# Designing a minibinder for a Pseudomonas DUF2945 protein

The target is a DUF2945 domain-containing protein from an unclassified Pseudomonas.

Target sequence: MAHAFKVGDHVRWNSDVGHVVGVVTKVHIKDTEFMGRHRPASKDAPQYEVKSDKTGHLALHKEEALEKVRA

Starting binder: SIPVYVAEDYDELKDVFGQPHDEDFIVVIRKDVLRNIVKKYPKYSLLRAIRYLIERGSGYSVVVPVQGRRFRVTISEENGNYVLRFELLN

Folding the sequences together gives this model.
Amino acid sequence: MAHAFKVGDHVRWNSDVGHVVGVVTKVHIKDTEFMGRHRPASKDAPQYEVKSDKTGHLALHKEEALEKVRA
Amino acid sequence: SIPVYVAEDYDELKDVFGQPHDEDFIVVIRKDVLRNIVKKYPKYSLLRAIRYLIERGSGYSVVVPVQGRRFRVTISEENGNYVLRFELLN
Repeated sequence: MAHAFKVGDHVRWNSDVGHVVGVVTKVHIKDTEFMGRHRPASKDAPQYEVKSDKTGHLALHKEEALEKVRA
Repeated sequence: SIPVYVAEDYDELKDVFGQPHDEDFIVVIRKDVLRNIVKKYPKYSLLRAIRYLIERGSGYSVVVPVQGRRFRVTISEENGNYVLRFELLN
């Protein structure tokens, strides 16, 4: 089954103090370590590594937290 | 031990509060920067809670959600910065 997002997609996610726009840099389909923490991931529930356009900072988000901005 | 996030502006603060946190964490940010942010964006309940803490000081706390998890937040000051401590509640 195709994933909702792929590397290079521009996406938007909510911050509790605004919203952030960035790009998908990696799709994790297996459990992974991110910033020193264990993060579960699977083919059915992938985790998306995203990079903020404005800051360059990375974050890890589930599919439901992301929204494609420009396909 | 406890992750510390240094935020230099609103965009970096958005990054910190735009990622999931599964443990306690600390945010360090310049006093003048945070005061301007909480004044400029009063519609976000997290920023209103932080403004309350700025006004009340280190003896007070507020419970807030961050990315769907609940945290107890306290504030202190260090070298021209506010230090926000987020204690994870289950």

All structures and binding effects described here, however plausible, are computed predictions rather than measurements.

## Around the target's N14–G18 segment

What does G18→E do in the binder's first helix? By the model, this variant is much less likely to bind than the starting design, which remains the incumbent. The glycine's backbone hydrogen-bonds to target W13, S15 and H61, whereas the variant cannot be placed reliably. Such a close approach may leave little room for a side chain.

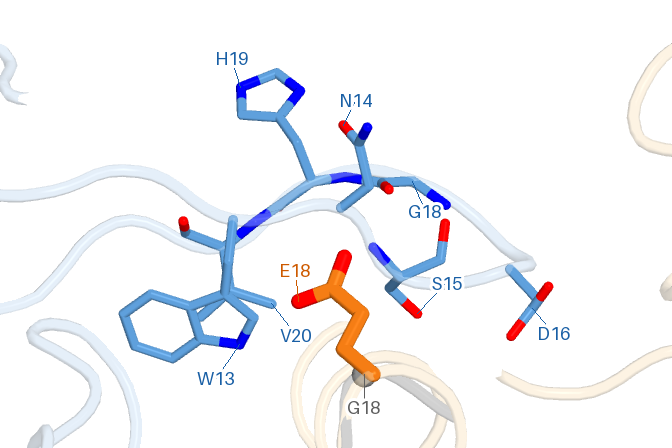
Binder G18→E overlaid on the incumbent's pose near target W13, S15 and D16, with the old residue gray, the new one orange and target residues blue. These views use one predicted model apiece and draw its polar contacts as dashes; the discussion ignores those that don't recur across predictions.

How does Y44→L, in a binder loop, fare? Predicted binding becomes far less likely. The tyrosine rests against target V17 and G18, but with leucine the model finds no dependable arrangement. Leucine is hydrophobic too, so the ring's reach or flat shape probably matters.

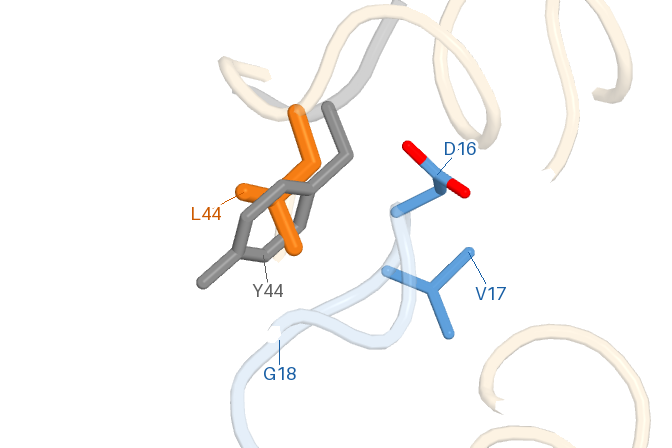
Binder Y44→L beside target D16, V17 and G18.

What about Q67→K, in another binder loop? The model rates this variant much less likely to bind. Glutamine hydrogen-bonds to target D16 and the backbone of target N14, and its own backbone also bonds to D16. Lysine leaves the pose uncertain. Although its charge might seem to suit D16, it cannot reproduce an amide's ability to both donate and accept hydrogen bonds.

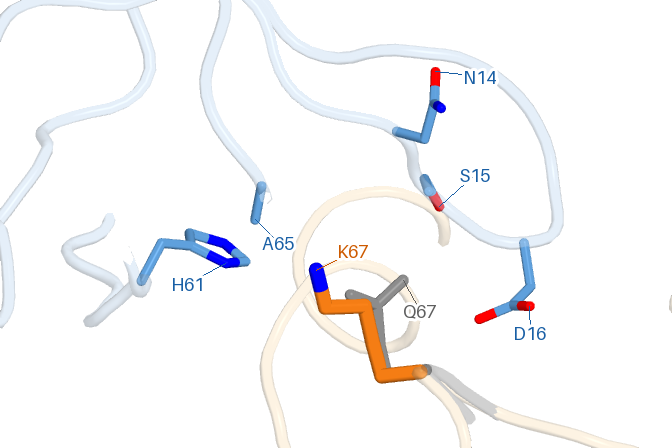
Binder Y44's fellow loop position, Q67→K, overlaid on the incumbent's pose near target N14, S15 and D16.

What follows from the binder mutation Y44→S? The modelled chance of binding falls sharply, and no clear pose emerges. Serine keeps a hydroxyl but loses the ring that covered target V17 and G18, suggesting that a hydroxyl alone is not enough.

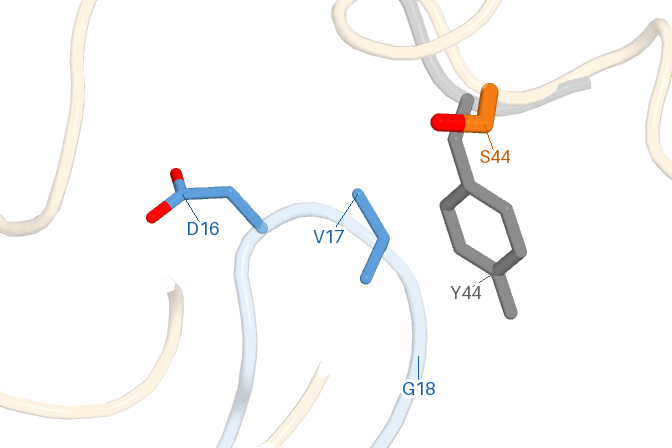
Binder Y44→S overlaid on the incumbent's pose, with target D16, V17 and G18.

How does the binder respond to G18→D? It is far less likely to bind, by the model. As with glutamate, there is no trustworthy pose to show the glycine's backbone bonds surviving. Crowding could explain both results, as could a negative charge near target D16; these variants cannot separate the two.

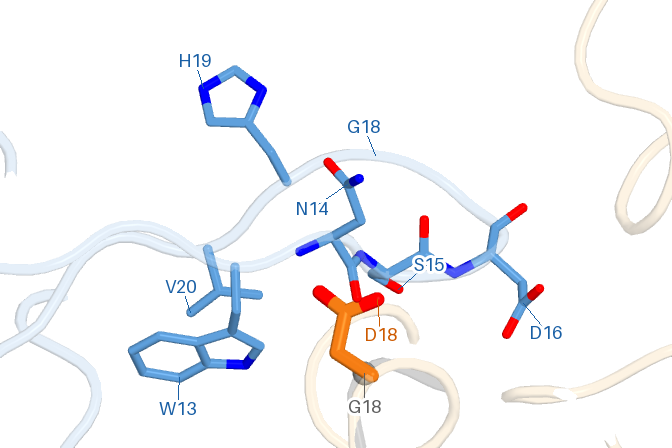
Binder G18→D overlaid on the incumbent's pose near target W13, S15 and D16.

What happens with Q67→M in the binder? Binding is predicted to be less likely, though the drop is smaller than with lysine. The backbone hydrogen bond to target D16 survives, but the side-chain bonds to target N14 and D16 disappear. Methionine is similar in size to glutamine, so the amide appears to be what counts.

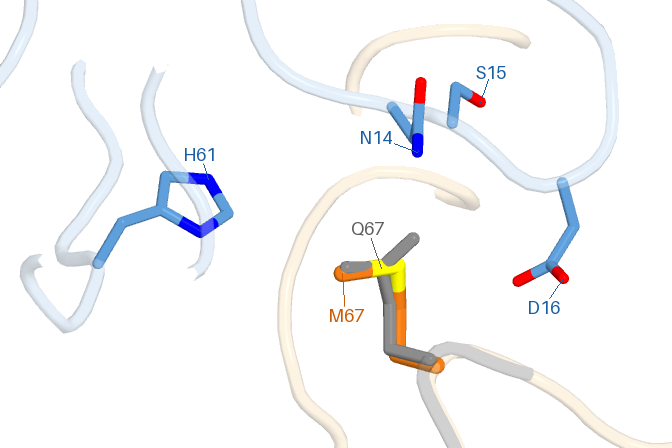
Binder Q67→M beside target N14, S15, D16 and H61.

What is the effect of Y44→H on the binder? The model again finds binding much less likely and cannot settle on a placement. Histidine is aromatic, but smaller and more polar than tyrosine. Together with leucine and serine, it suggests that target V17 and G18 need a large, mostly nonpolar ring over them.

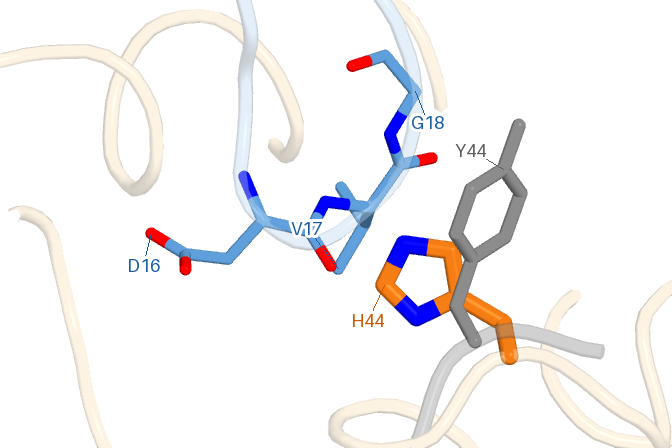
Binder Y44→H overlaid on the incumbent's pose, with target D16, V17 and G18.

Where does K14→M, in the binder's first helix, lead? It gives a variant far less likely to bind in the prediction. Lysine lies along target V17 and G18 and hydrogen-bonds to the backbone of target H19, while its own backbone bonds to target S15. With methionine the pose is unresolved. Methionine can mimic lysine's greasy stem, so the missing charged tip is a plausible cause.

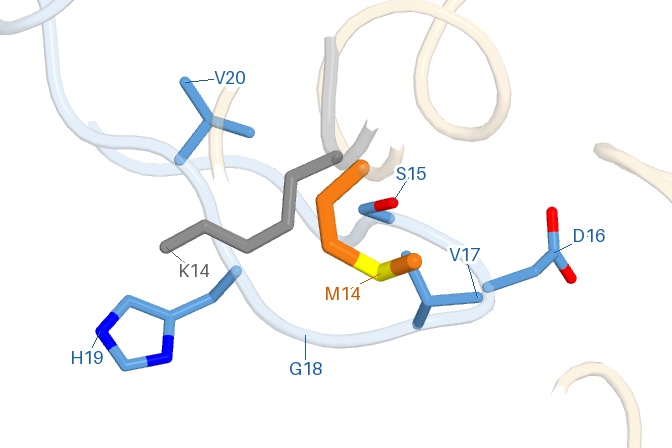
Binder K14→M overlaid on the incumbent's pose along target S15 to V20.

How about Y10→H, a turn earlier in that helix? The computed likelihood of binding drops steeply. Tyrosine presses against target V17 and hydrogen-bonds to its backbone, while the histidine variant has no convincing pose. A smaller, more polar ring is probably a poor partner for valine.

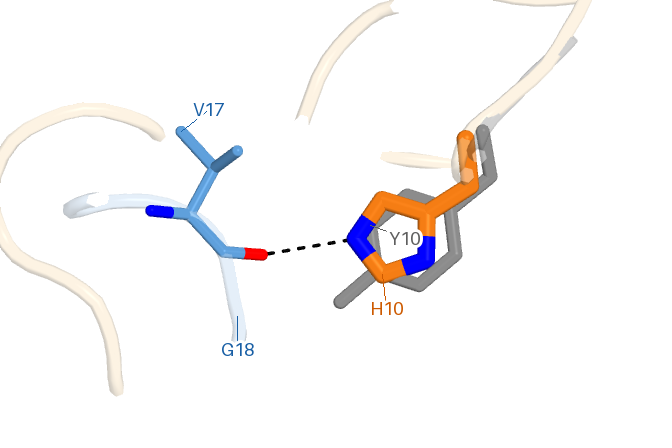
Binder Y10→H beside target V17 and G18.

What does L46→V do in the binder's third helix? By the model, it makes binding less likely. Leucine is among the side chains surrounding target V17, and with valine the placement becomes doubtful. Valine is shorter and less comfortable in a helix, so it may leave a gap or disturb the local fold.

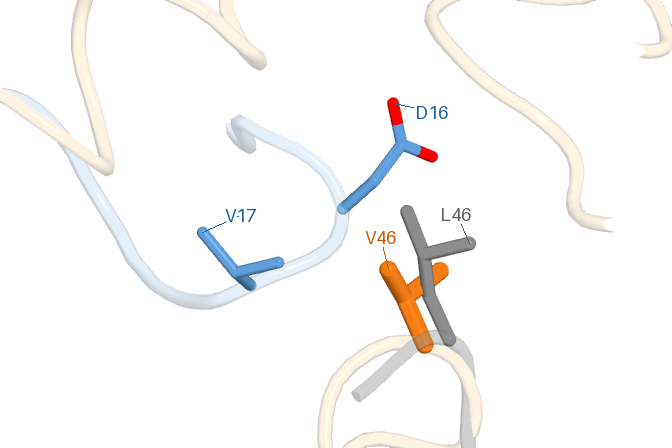
Binder L46→V beside target D16 and V17.

## Facing target K54 and R37

What comes of D11→G in the binder's first helix? The variant is predicted to be much less likely to bind, so the starting design is still the incumbent. Aspartate sits against target K54, where a negative charge is a natural fit. Glycine yields no reliable pose, perhaps because it both removes that contact and loosens the helix.

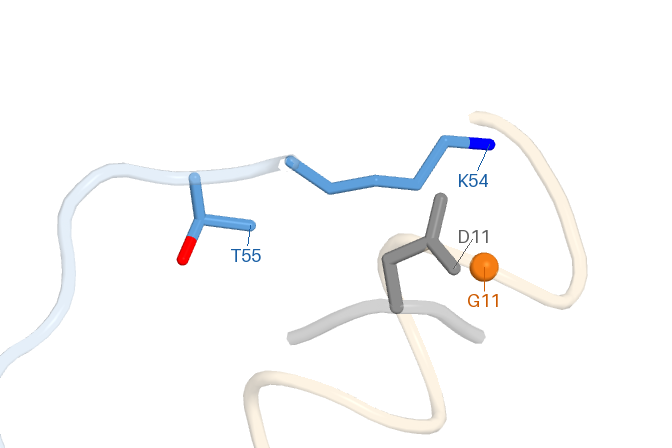
Binder D11→G beside target K54 and T55.

How does P3→L, near the binder's N-terminus, turn out? This variant is more likely to bind, by the model, and becomes the incumbent. Proline had no consistent contact with the target, whereas leucine leans on target R37. The backbone of binder S1 also gains a hydrogen bond to R37. Arginine's long stem offers a surface for nonpolar side chains, and removing proline may let the terminus adjust.

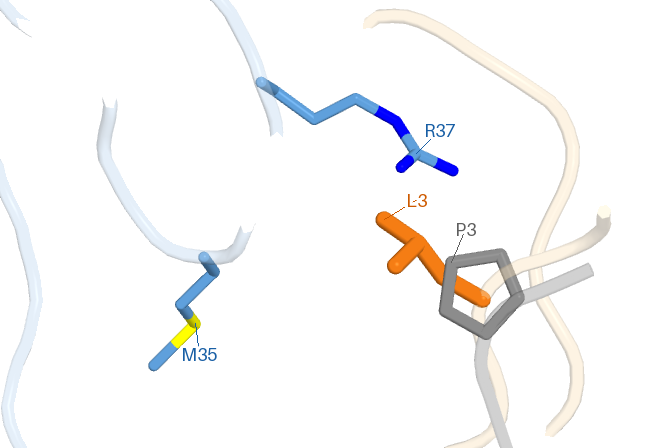
Binder P3→L beside target M35 and R37.

## Helix 1 against target V17, V20 and T55

What does D15→E do to the new incumbent? The model judges binding more likely, and the mutation is carried forward alongside L3. Aspartate touched and hydrogen-bonded to target T55. Glutamate keeps those interactions, adds a hydrogen bond to target S52 and lies against target V20, presumably thanks to its extra methylene.

The neighbouring contacts shift as well. Binder F17 gains a backbone bond to target S15, while binder G18 loses its bonds to target W13, S15 and H61. Those glycine bonds are therefore dispensable here, which suggests that the acidic replacements at that position did more than simply break them.

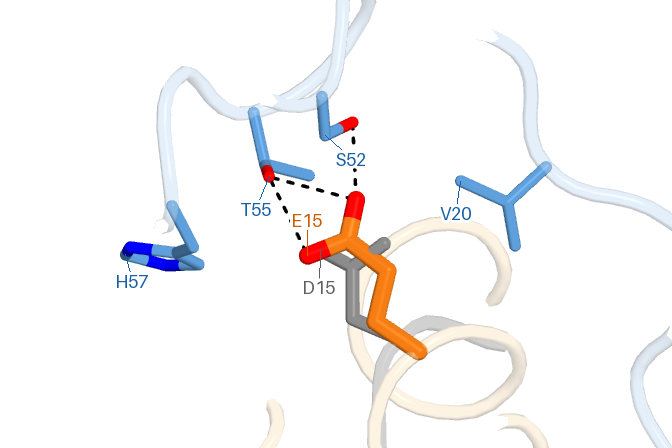
Binder D15→E among target V20, S52, T55 and H57.

And what of Y10→F in the binder? The predicted chance of binding rises, making this variant the incumbent. Phenylalanine stays against target V17 but gives up tyrosine's hydrogen bond to its backbone. Set beside the histidine result, this points to the large hydrophobic ring as the useful feature.

Elsewhere, binder Y5 now meets target M35 and binder K14 meets target V20. The bonds from binder K14 to target H19 and from binder F17 to target S15 are lost. Some of the benefit may come from this resettling, and lysine's value at position 14 may extend beyond its bond to H19.

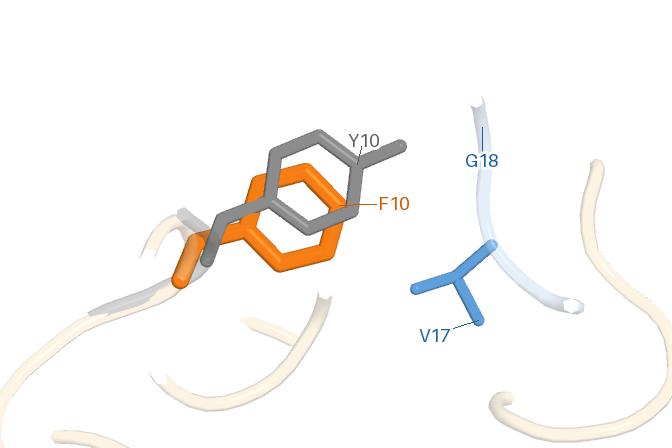
Binder Y10→F beside target V17 and G18.

## The binder loop after helix 1

How does the binder fare with P20→D? Binding becomes less likely in the model, and the incumbent stands. Proline only grazes target R39, L60 and H61, and aspartate makes no lasting contact. Other interactions vanish too: binder S1 with target R37, binder Y5 with target M35, and binder Q67 with the backbone of target N14. The local contacts explain little, but proline's rigidity may help hold the interface in register.

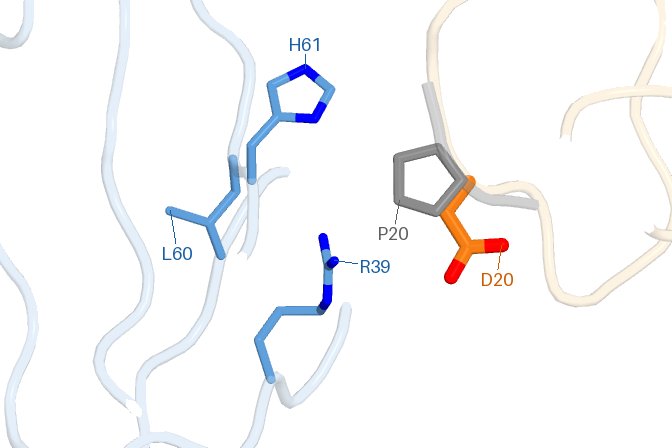
Binder P20→D near target R39, L60 and H61.

What does E23→Y do in the same loop? By the model, this variant is less likely to bind, and the incumbent is kept. Glutamate both rests against target R37 and forms a salt bridge with it. Tyrosine keeps the contact without the charge pairing, and binder L3 loses touch with R37. The arginine seems better served by an acid than by a bulky ring at this position.

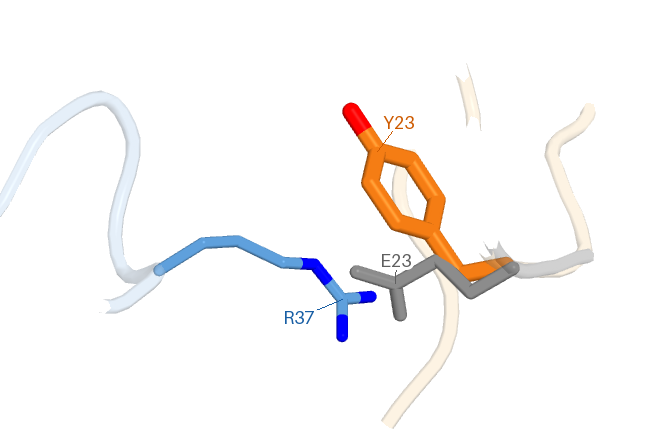
Binder E23→Y beside target R37.

## What the target wants from a binder

The best design overall carries P3→L, D15→E and Y10→F. The model places it confidently and rates it much more likely to bind than the starting design.

Final binder: SILVYVAEDFDELKEVFGQPHDEDFIVVIRKDVLRNIVKKYPKYSLLRAIRYLIERGSGYSVVVPVQGRRFRVTISEENGNYVLRFELLN

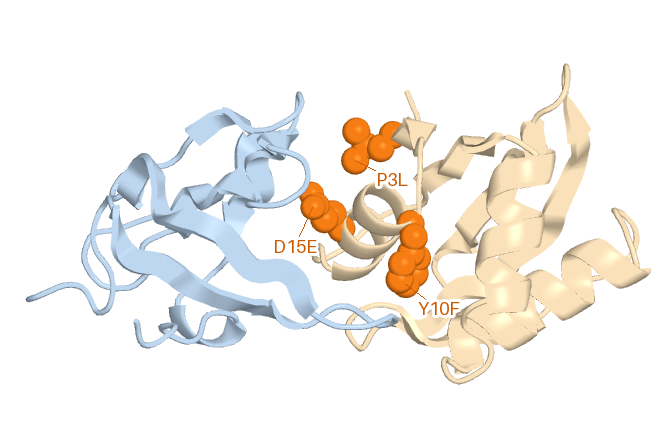
The whole final complex, with the target pale blue, the binder pale orange and the side chains that differ from the start shown as orange spheres.

The predictions favor a hydrophobic enclosure for target V17, formed by binder F10, F17, Y44, L46, L47 and the stem of K14. They prefer large aromatic rings at binder positions 10 and 44, leucine over valine at 46, and lysine over methionine at 14.

Around this core, they favor well-matched polar groups. The amide of binder Q67 serves target N14 and D16, binder E15 reaches target S52 and T55, and binder D11 sits against target K54. Binder E12 contacts target T55 and H57, though it was never varied. Target R37 is best met by an acid at binder position 23 and a leucine at 3.

The predictions argue against shrinking the side chains around target V17, replacing the amide at binder position 67 or removing the charge at 23. They also favor keeping binder G18 and P20 over acidic replacements, even though neither is a main contact in the final design.